# A nanobody against a YlxR domain

A glutamate on a helix of the target, a YlxR domain-containing protein, meets all three binding loops (CDRs) of this nanobody. Beside it lie further acidic residues and a hydrophobic patch.

Target sequence: MKTKKVPMRMCLSCRTMKPKKDLIRIVLSQDNKVLMDLTGKKNGRGAYICDDLECFLKAKKSRNIERTFSVVNDDIIYNDLEEYINRKR

Starting nanobody: QLQLVESGGGLVQPGGSLRLSCEASGSSISIYSMAWYRQAPGKQRELVAWIFMSGDLLYADSVKGRFTISRDNAKNTVYLQMNSLRPEDTAIYYCAAQRLSNGGSYEHWGKGTPVTVSS

This is the structural model for those sequences.
């Protein structure tokens, strides 16, 4: 009987390994923009953050997204992430 | 200031299709997340479809595979293509826009366009 394996990724904010389905993928696009990627299908180098306001606020304050991708970043990713995380309101 | 005007609603038979348009003026939709909501009589208003500034899409489970949100920034217009319509899709459909400045509240709403699905 084969062991079932759940894909795990690390949140860039809290550094905890979590099932990929519990995380939000963000990508560095070919245009050097950091974008949210809800389907996992956008081309580019990816990183993950919890679907959690505390993880988001820590990452925003410490600029972890910019460090992770080594880019100067605009507000698109922060706006989209905050809107998505708060979507059930 | 941004103003939104919906159109394309009407009466349609079950299984039919409609395309809703939301034409914006006063500002470019490119700096907003755009959404369609609907409200049936006696029900709470619910999210139908959302398009983020990233280009990501979100759909309510009840409409996945049947509805498609899109936007055309050159025409400053958001669309909702509704296929395989059912009587439970009957509602007033609202276009909404949100720009994150203060916790993600929706700032702009259209007046709504009614959609009725019946035999």
């Amino acid at each position: 009987m084969k062991t079932k394996k759940v894909p795990m990724r690390m949140c860039l904010s809290c550094r905890t390994m979590k099932p990929k389905k519990d995380l939000i993928r963000i990508v560095l696009s070919q245009d050097n923009k950091v974008l949210m990627d809800l389907t996992g299908k956008k081309n580019g180098r990816g990183a993950y953050i919890c679907d959690d306001l505390e993880c988001f606020l820590k990452a925003k304050k410490s600029r972890n997204i910019e460090r992770t991708f080594s880019v100067v970043n605009d507000d698109i990713i922060y706006n989209d992430l905050e809107e998505y995380i708060n979507r059930k309101r | 200031q941004l103003q939104l005007v919906e159109s394309g609603g009407g009466l349609v038979q079950p299984g039919g299709s409609l395309r809703l348009s939301c034409e914006a003026s006063g500002s470019s939709i490119s700096i907003y997340s755009m959404a369609w909501y609907r409200q049936a009589p006696g029900k709470q208003r619910e999210l139908v479809a959302w398009i983020f500034m990233s280009g990501d899409l979100l759909y309510a489970d009840s409409v996945k595979g049947r509805f498609t949100i899109s936007r055309d920034n050159a025409k400053n217009t958001v669309y909702l293509q509704m296929n395989s319509l059912r009587p439970e899709d009957t509602a007033i459909y609202y276009c909404a826009a949100q720009r994150l400045s203060n916790g993600g509240s929706y700032e702009h709403w259209g007046k709504g366009t009614p959609v009725t699905v019946s035999s």

That glutamate is Glu83, and the patch includes target Met36, Leu38 and Tyr84. Numbering runs sequentially along each chain and follows no antibody scheme. Every structure and binding verdict here comes from computation, and none has been checked by experiment. Each mutant is made from, and compared with, the best design so far, called the template.

## CDR3 beside the helix

Binder Gln98 only grazes target Glu83. Is Q98K favourable or unfavourable for binding?

It is predicted to be favourable, and the mutant becomes the template. Lys98 packs against Glu83, plausibly helped by their opposite charges. Binder Leu58 also gains contact with target Tyr84, and the backbone of binder Leu100 hydrogen-bonds to target Asn79.

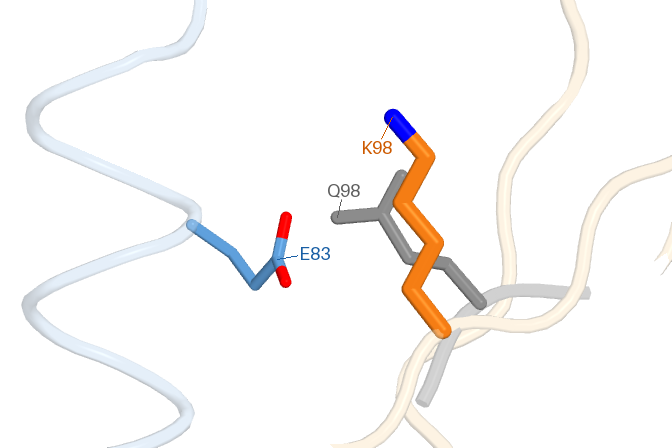
Q98K beside target Glu83, with the old side chain gray, the new one orange and the target's residues blue. Only one of the repeated predictions is pictured each time, with dashes for its possible hydrogen bonds; the discussion ignores those that don't recur across predictions.

## CDR2 along the strand and loop

Binder Asp56 hydrogen-bonds to the backbone of target Asp37 and Leu38 and forms a salt bridge with Lys42, but sits near Asp37's like charge. Is it true that D56Y binds less well than the template?

True, it is predicted to bind less well. Tyr56 rests on Met36 and Leu38 and still bonds to the Leu38 backbone, but the salt bridge is gone. The ring may be too bulky to sit comfortably here.

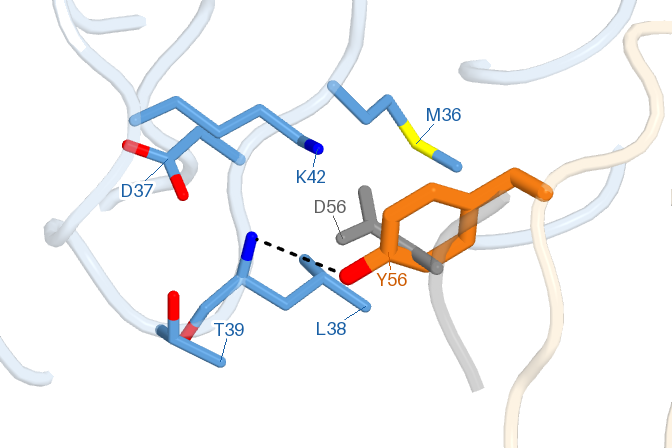
D56Y with target Met36, Asp37, Leu38 and Lys42.

Binder Leu57 scarcely reaches target Leu38. Does L57R make a weaker binder?

Not weaker, just about equivalent in the prediction, so the template stays. Arg57 is similarly marginal, which suggests that this side chain contributes little.

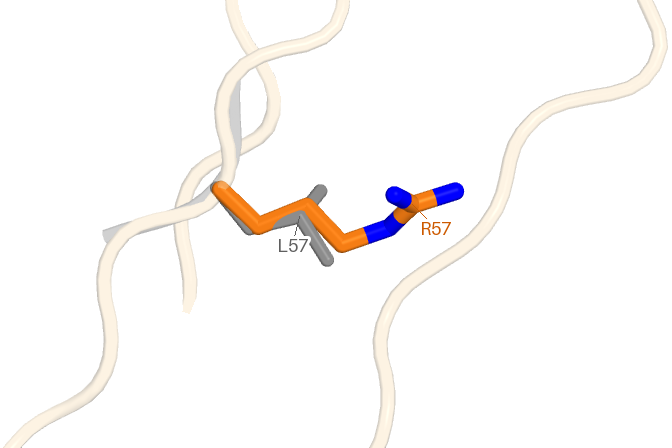
L57R, with no target residue near enough to draw.

Binder Ser54 touches target Met36 and hydrogen-bonds to Asp80 through both backbone and side chain. Is S54I favourable or unfavourable?

It is predicted to be strongly unfavourable. No reliable bound arrangement emerges, so there are no new contacts to read. A branched side chain may crowd the spot where the binder's backbone approaches Asp80.

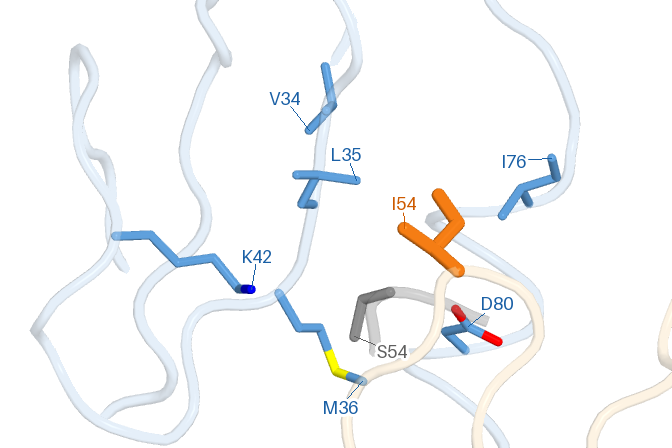
S54I with target Leu35, Met36, Ile76 and Asp80.

S54F replaces the same serine, beside target Met36 and Asp80, with an aromatic residue. Is it true that binding falls below the template's?

True, predicted binding falls far below it. Again the complex cannot be placed with confidence, consistent with limited room at this position.

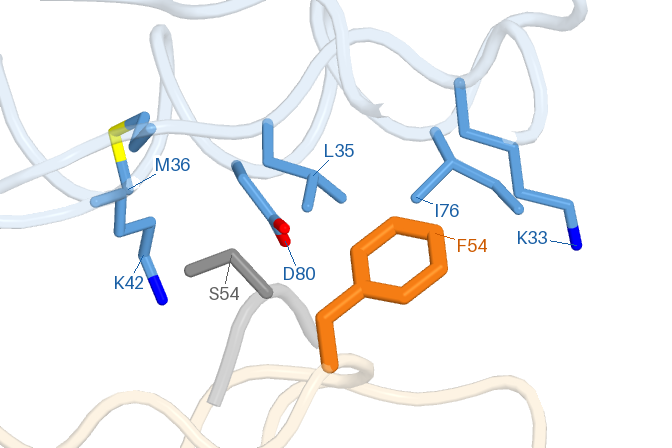
S54F with target Lys33, Met36, Ile76 and Asp80.

D56A removes the binder carboxylate that bonds to the target loop and pairs with Lys42. Does it weaken binding?

No, predicted binding is stronger, and D56A joins the template. Ala56 nestles against target Met36 and Leu38. Binder Ser33 gains a hydrogen bond to target Glu83, although Lys98 eases away from that glutamate. A compact fit and relief from repulsion by target Asp37 probably outweigh the lost polar contacts.

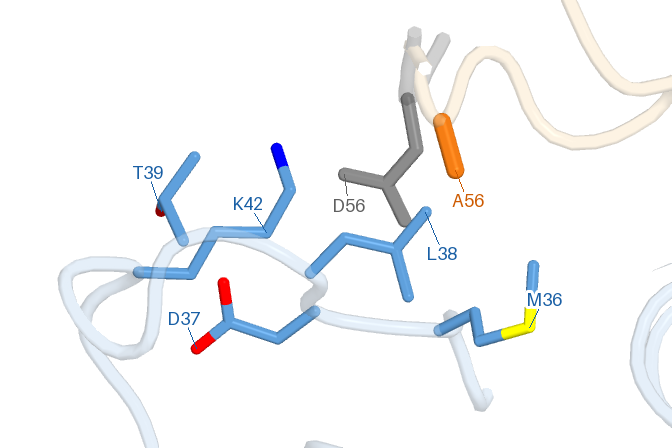
D56A with target Met36, Asp37, Leu38 and Lys42.

Binder Ala56 now lies against target Met36 and Leu38. Is A56R favourable or unfavourable?

Very unfavourable, according to the prediction, which yields no dependable complex. Arginine is probably too long for this spot, and nearby target Lys42 may repel it.

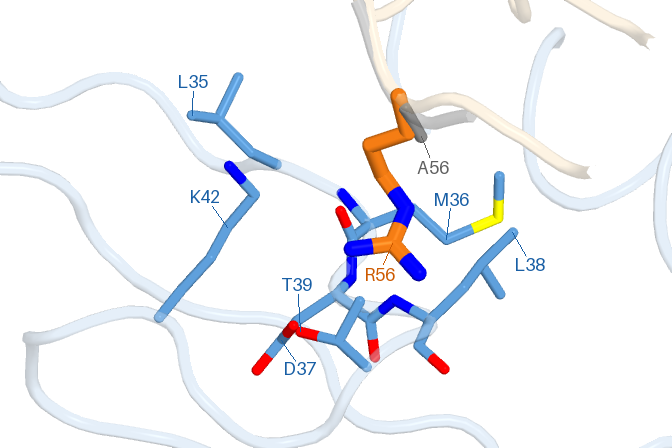
A56R laid onto the earlier design's pose, with target Met36, Asp37, Leu38 and Lys42.

## CDR2 on and around the hydrophobic patch

Binder Phe52 contacts target Met36, Asp80, Glu83 and Tyr84. Is it true that F52M no longer binds as well as the template?

True, it is predicted to bind far less well, and its placement is uncertain. Methionine is hydrophobic, but its flexible chain presumably cannot stand in for a flat, rigid ring.

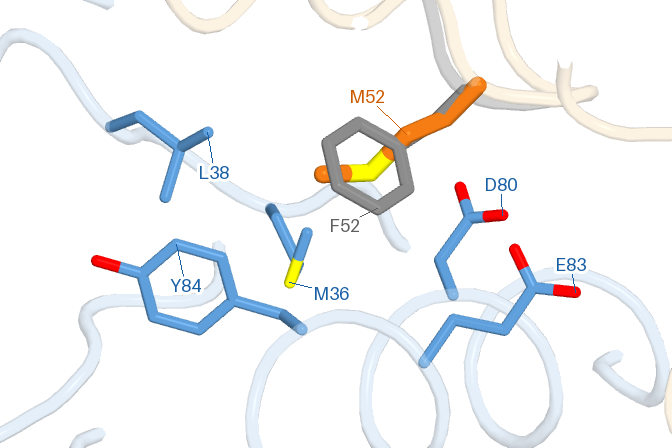
F52M with target Met36, Asp80, Glu83 and Tyr84.

F52V puts a short, branched side chain where that ring bridges the target's strand and helix. Is the result a weaker binder?

Yes, a much weaker one in the prediction, with no trustworthy docked structure. Valine is probably too short to span the gap from Met36 to Tyr84.

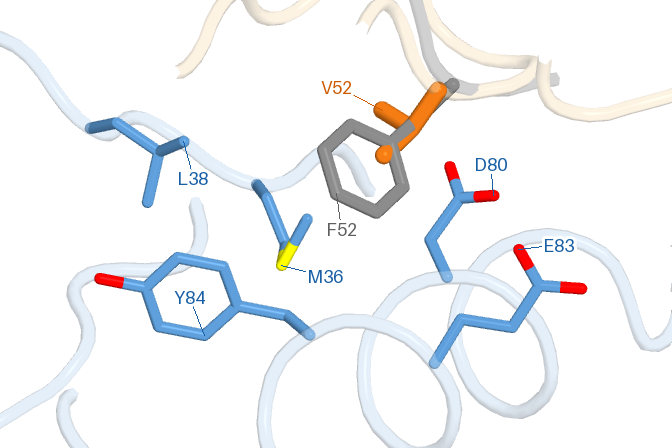
F52V with target Met36, Asp80, Glu83 and Tyr84.

F52W offers the same target residues a larger aromatic ring. Is this replacement favourable or unfavourable?

It is computed to be highly unfavourable, and the binder finds no convincing position. Aromatic character alone seems insufficient, perhaps because tryptophan overfills the space.

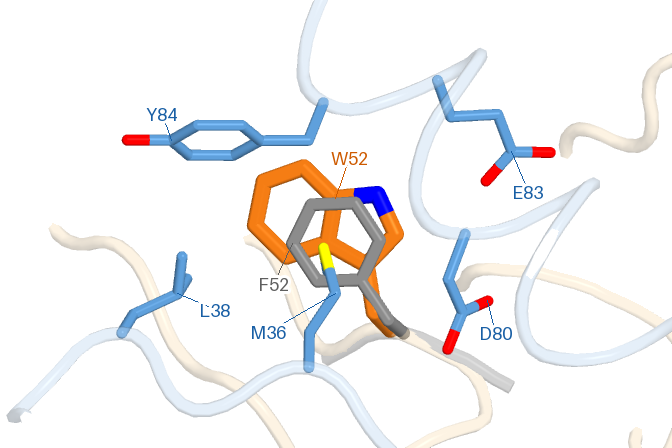
F52W with target Met36, Asp80, Glu83 and Tyr84.

A56G removes the binder methyl group that touches target Met36 and Leu38. Is it true that this mutant binds less well?

True, modelled binding is weaker. Gly56 makes no lasting contact, though binder Phe52 now reaches Leu38. Lost packing and a more flexible loop are both plausible causes.

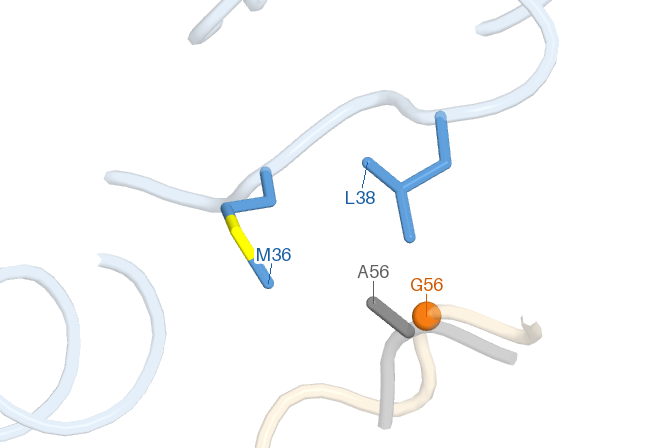
A56G with target Met36 and Leu38.

A56L instead presents Met36 and Leu38 with a larger hydrophobic group than alanine's. Does it make a weaker binder?

Yes, far weaker by prediction. Leu56 touches the same residues, but binder Ser33 loses its hydrogen bond to target Glu83. The added bulk may shift the binder enough to disturb contacts elsewhere.

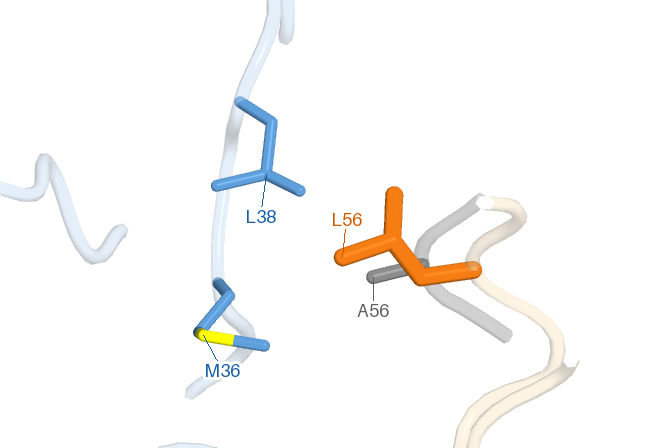
A56L with target Met36 and Leu38.

Binder Leu57 still only brushes target Leu38. Is L57Y favourable or unfavourable?

Neither; it looks neutral in the prediction and is not kept. Tyr57 reaches target Thr39 and binder Phe52 picks up Leu38, but these additions apparently count for little.

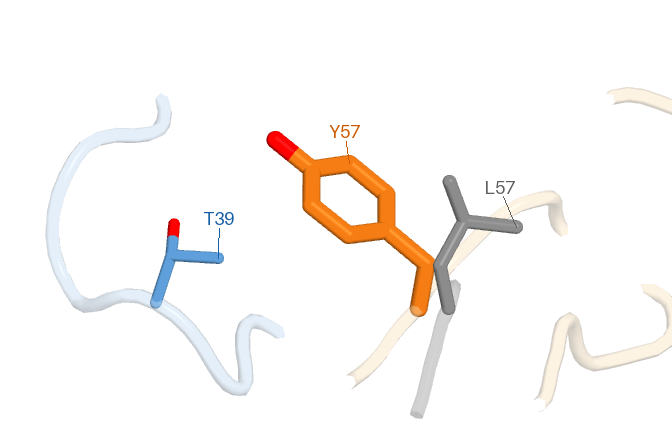
L57Y with target Thr39.

F52L places leucine where the binder's ring meets target Met36, Asp80, Glu83 and Tyr84. Is it true that binding suffers?

True, predicted binding suffers greatly. Leu52 keeps Met36 and Asp80 but loses Glu83 and Tyr84. Binder Trp50 now touches Tyr84, which seemingly cannot make up for the ring's reach along the helix.

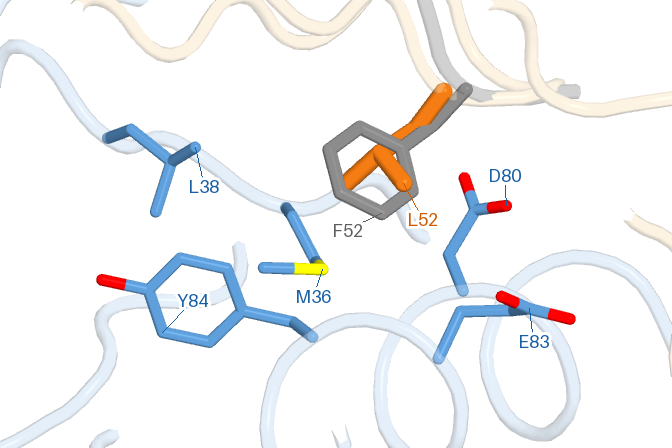
F52L with target Met36, Asp80, Glu83 and Tyr84.

## The acidic face of the helix

In the current template, binder Lys98 makes only glancing contact with target Glu83. Does K98Y weaken binding?

Yes, it is expected to. Tyr98 lies against Glu83, but binder Met53 loses its contact with target Ile76 and its backbone hydrogen bond to Asp80. The ring may nudge the binder out of place, and it gives up a charge suited to this acidic surface.

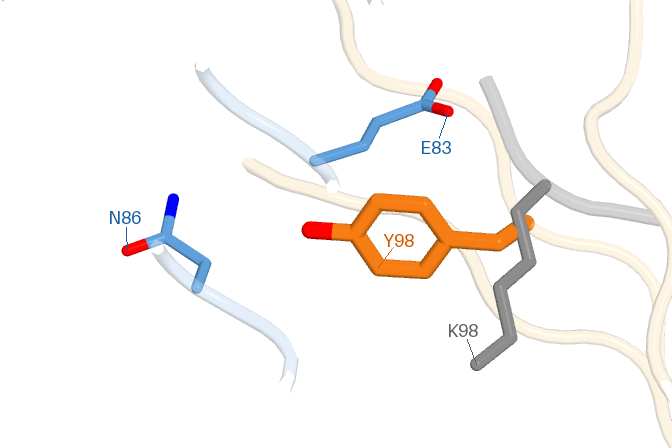
K98Y with target Glu83 and Asn86.

Binder Ser54 bonds to target Asp80 through its hydroxyl and its backbone. Is S54A favourable or unfavourable?

Favourable in the prediction, so S54A enters the template. Ala54 retains only the backbone bond, and the contacts do not explain the gain. Given the isoleucine and phenylalanine mutants, small size appears to matter more than the hydroxyl.

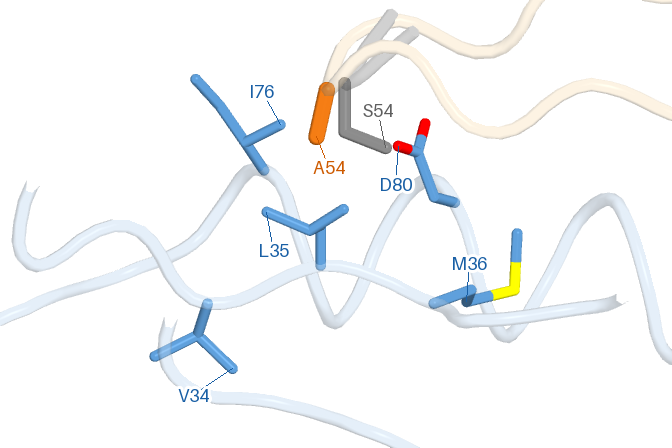
S54A with target Leu35, Met36, Ile76 and Asp80.

F52P puts proline in place of the binder ring lying among target Met36, Asp80, Glu83 and Tyr84. Is it true that this mutant binds less well?

True, and by a wide predicted margin, with no reliable complex. Proline removes the aromatic surface and may also distort the CDR2 backbone.

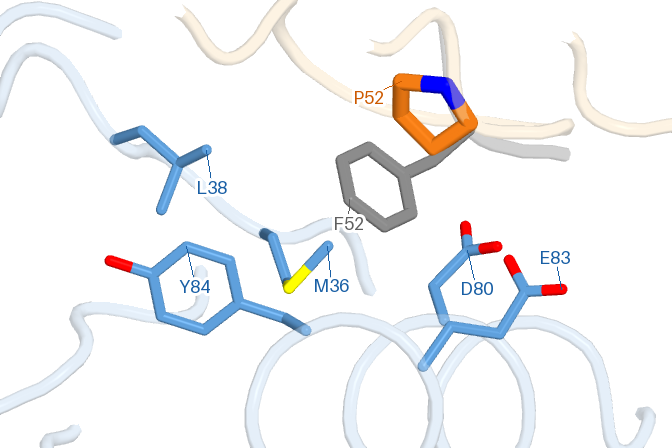
F52P with target Met36, Asp80, Glu83 and Tyr84.

Binder Trp50 leans on target Glu83 and Arg87. Does W50A make a weaker binder?

Yes, the mutant is modelled as much weaker. Ala50 has no stable contact with the target, and the bond from binder Ser33 to Glu83 disappears. The broad indole ring probably both covers the helix and steadies Glu83 for that bond.

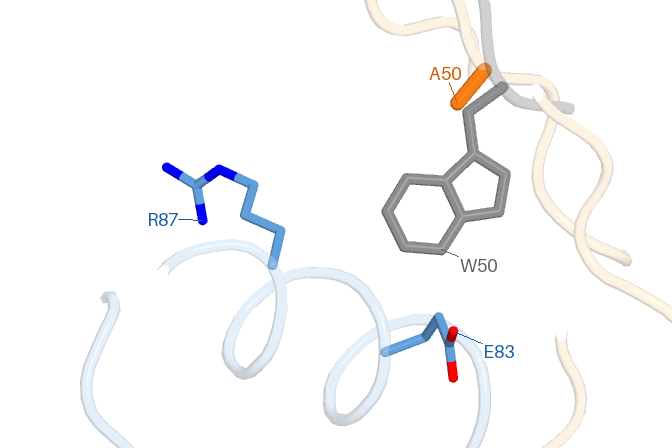
W50A with target Glu83 and Arg87.

## The backbone of the target strand

Binder Ala56 rests its methyl group on target Met36 and Leu38. Is A56S favourable or unfavourable?

The prediction is favourable, and the replacement is kept. Ser56 still touches Met36 and now hydrogen-bonds to its backbone, while the backbone of binder Ala54 gains a bond to target Lys33. Serine seems to supply a polar contact without bulk or charge.

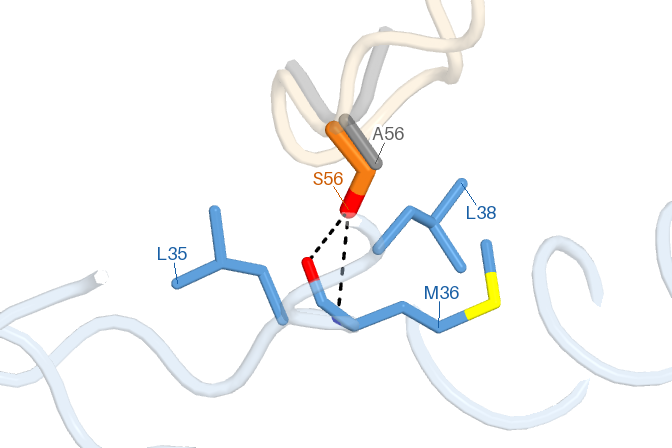
A56S with target Leu35, Met36 and Leu38.

## The whole interface

The best design of the series carries S54A+D56S+Q98K relative to the start. Its predicted binding is far better than the starting nanobody's, and its interface is modelled with confidence.

Final nanobody: QLQLVESGGGLVQPGGSLRLSCEASGSSISIYSMAWYRQAPGKQRELVAWIFMAGSLLYADSVKGRFTISRDNAKNTVYLQMNSLRPEDTAIYYCAAKRLSNGGSYEHWGKGTPVTVSS

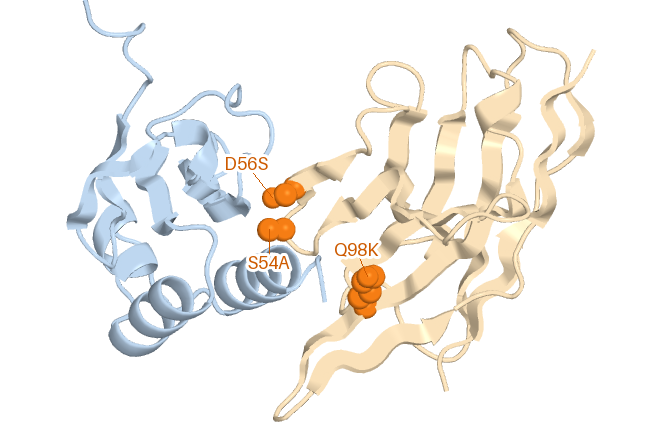
The whole final complex, with the target pale blue, the binder pale orange and the side chains that differ from the start as orange spheres.

The predictions favour a binder built around CDR2 aromatics. Phe52 bridges target Met36 and the helix at Asp80 and Tyr84, and every replacement tried there fares far worse, whether smaller, larger or more flexible. Trp50 covers target Glu83 and Arg87, a role alanine cannot fill. Binder Ser33, Met53, Leu58 and Leu100 add supporting contacts, though no mutant tests them directly.

Next to this core, the predictions favour small, uncharged side chains: alanine at binder position 54, whose backbone bonds to target Asp80, and serine at 56, which bonds to the Met36 backbone. Lysine is the preferred residue of those tried at 98, near the acidic helix, while 57 accepts leucine, arginine or tyrosine about equally. Avoid bulk at 54 or 56, glycine or a charge at 56, and the loss of either Trp50 or Phe52.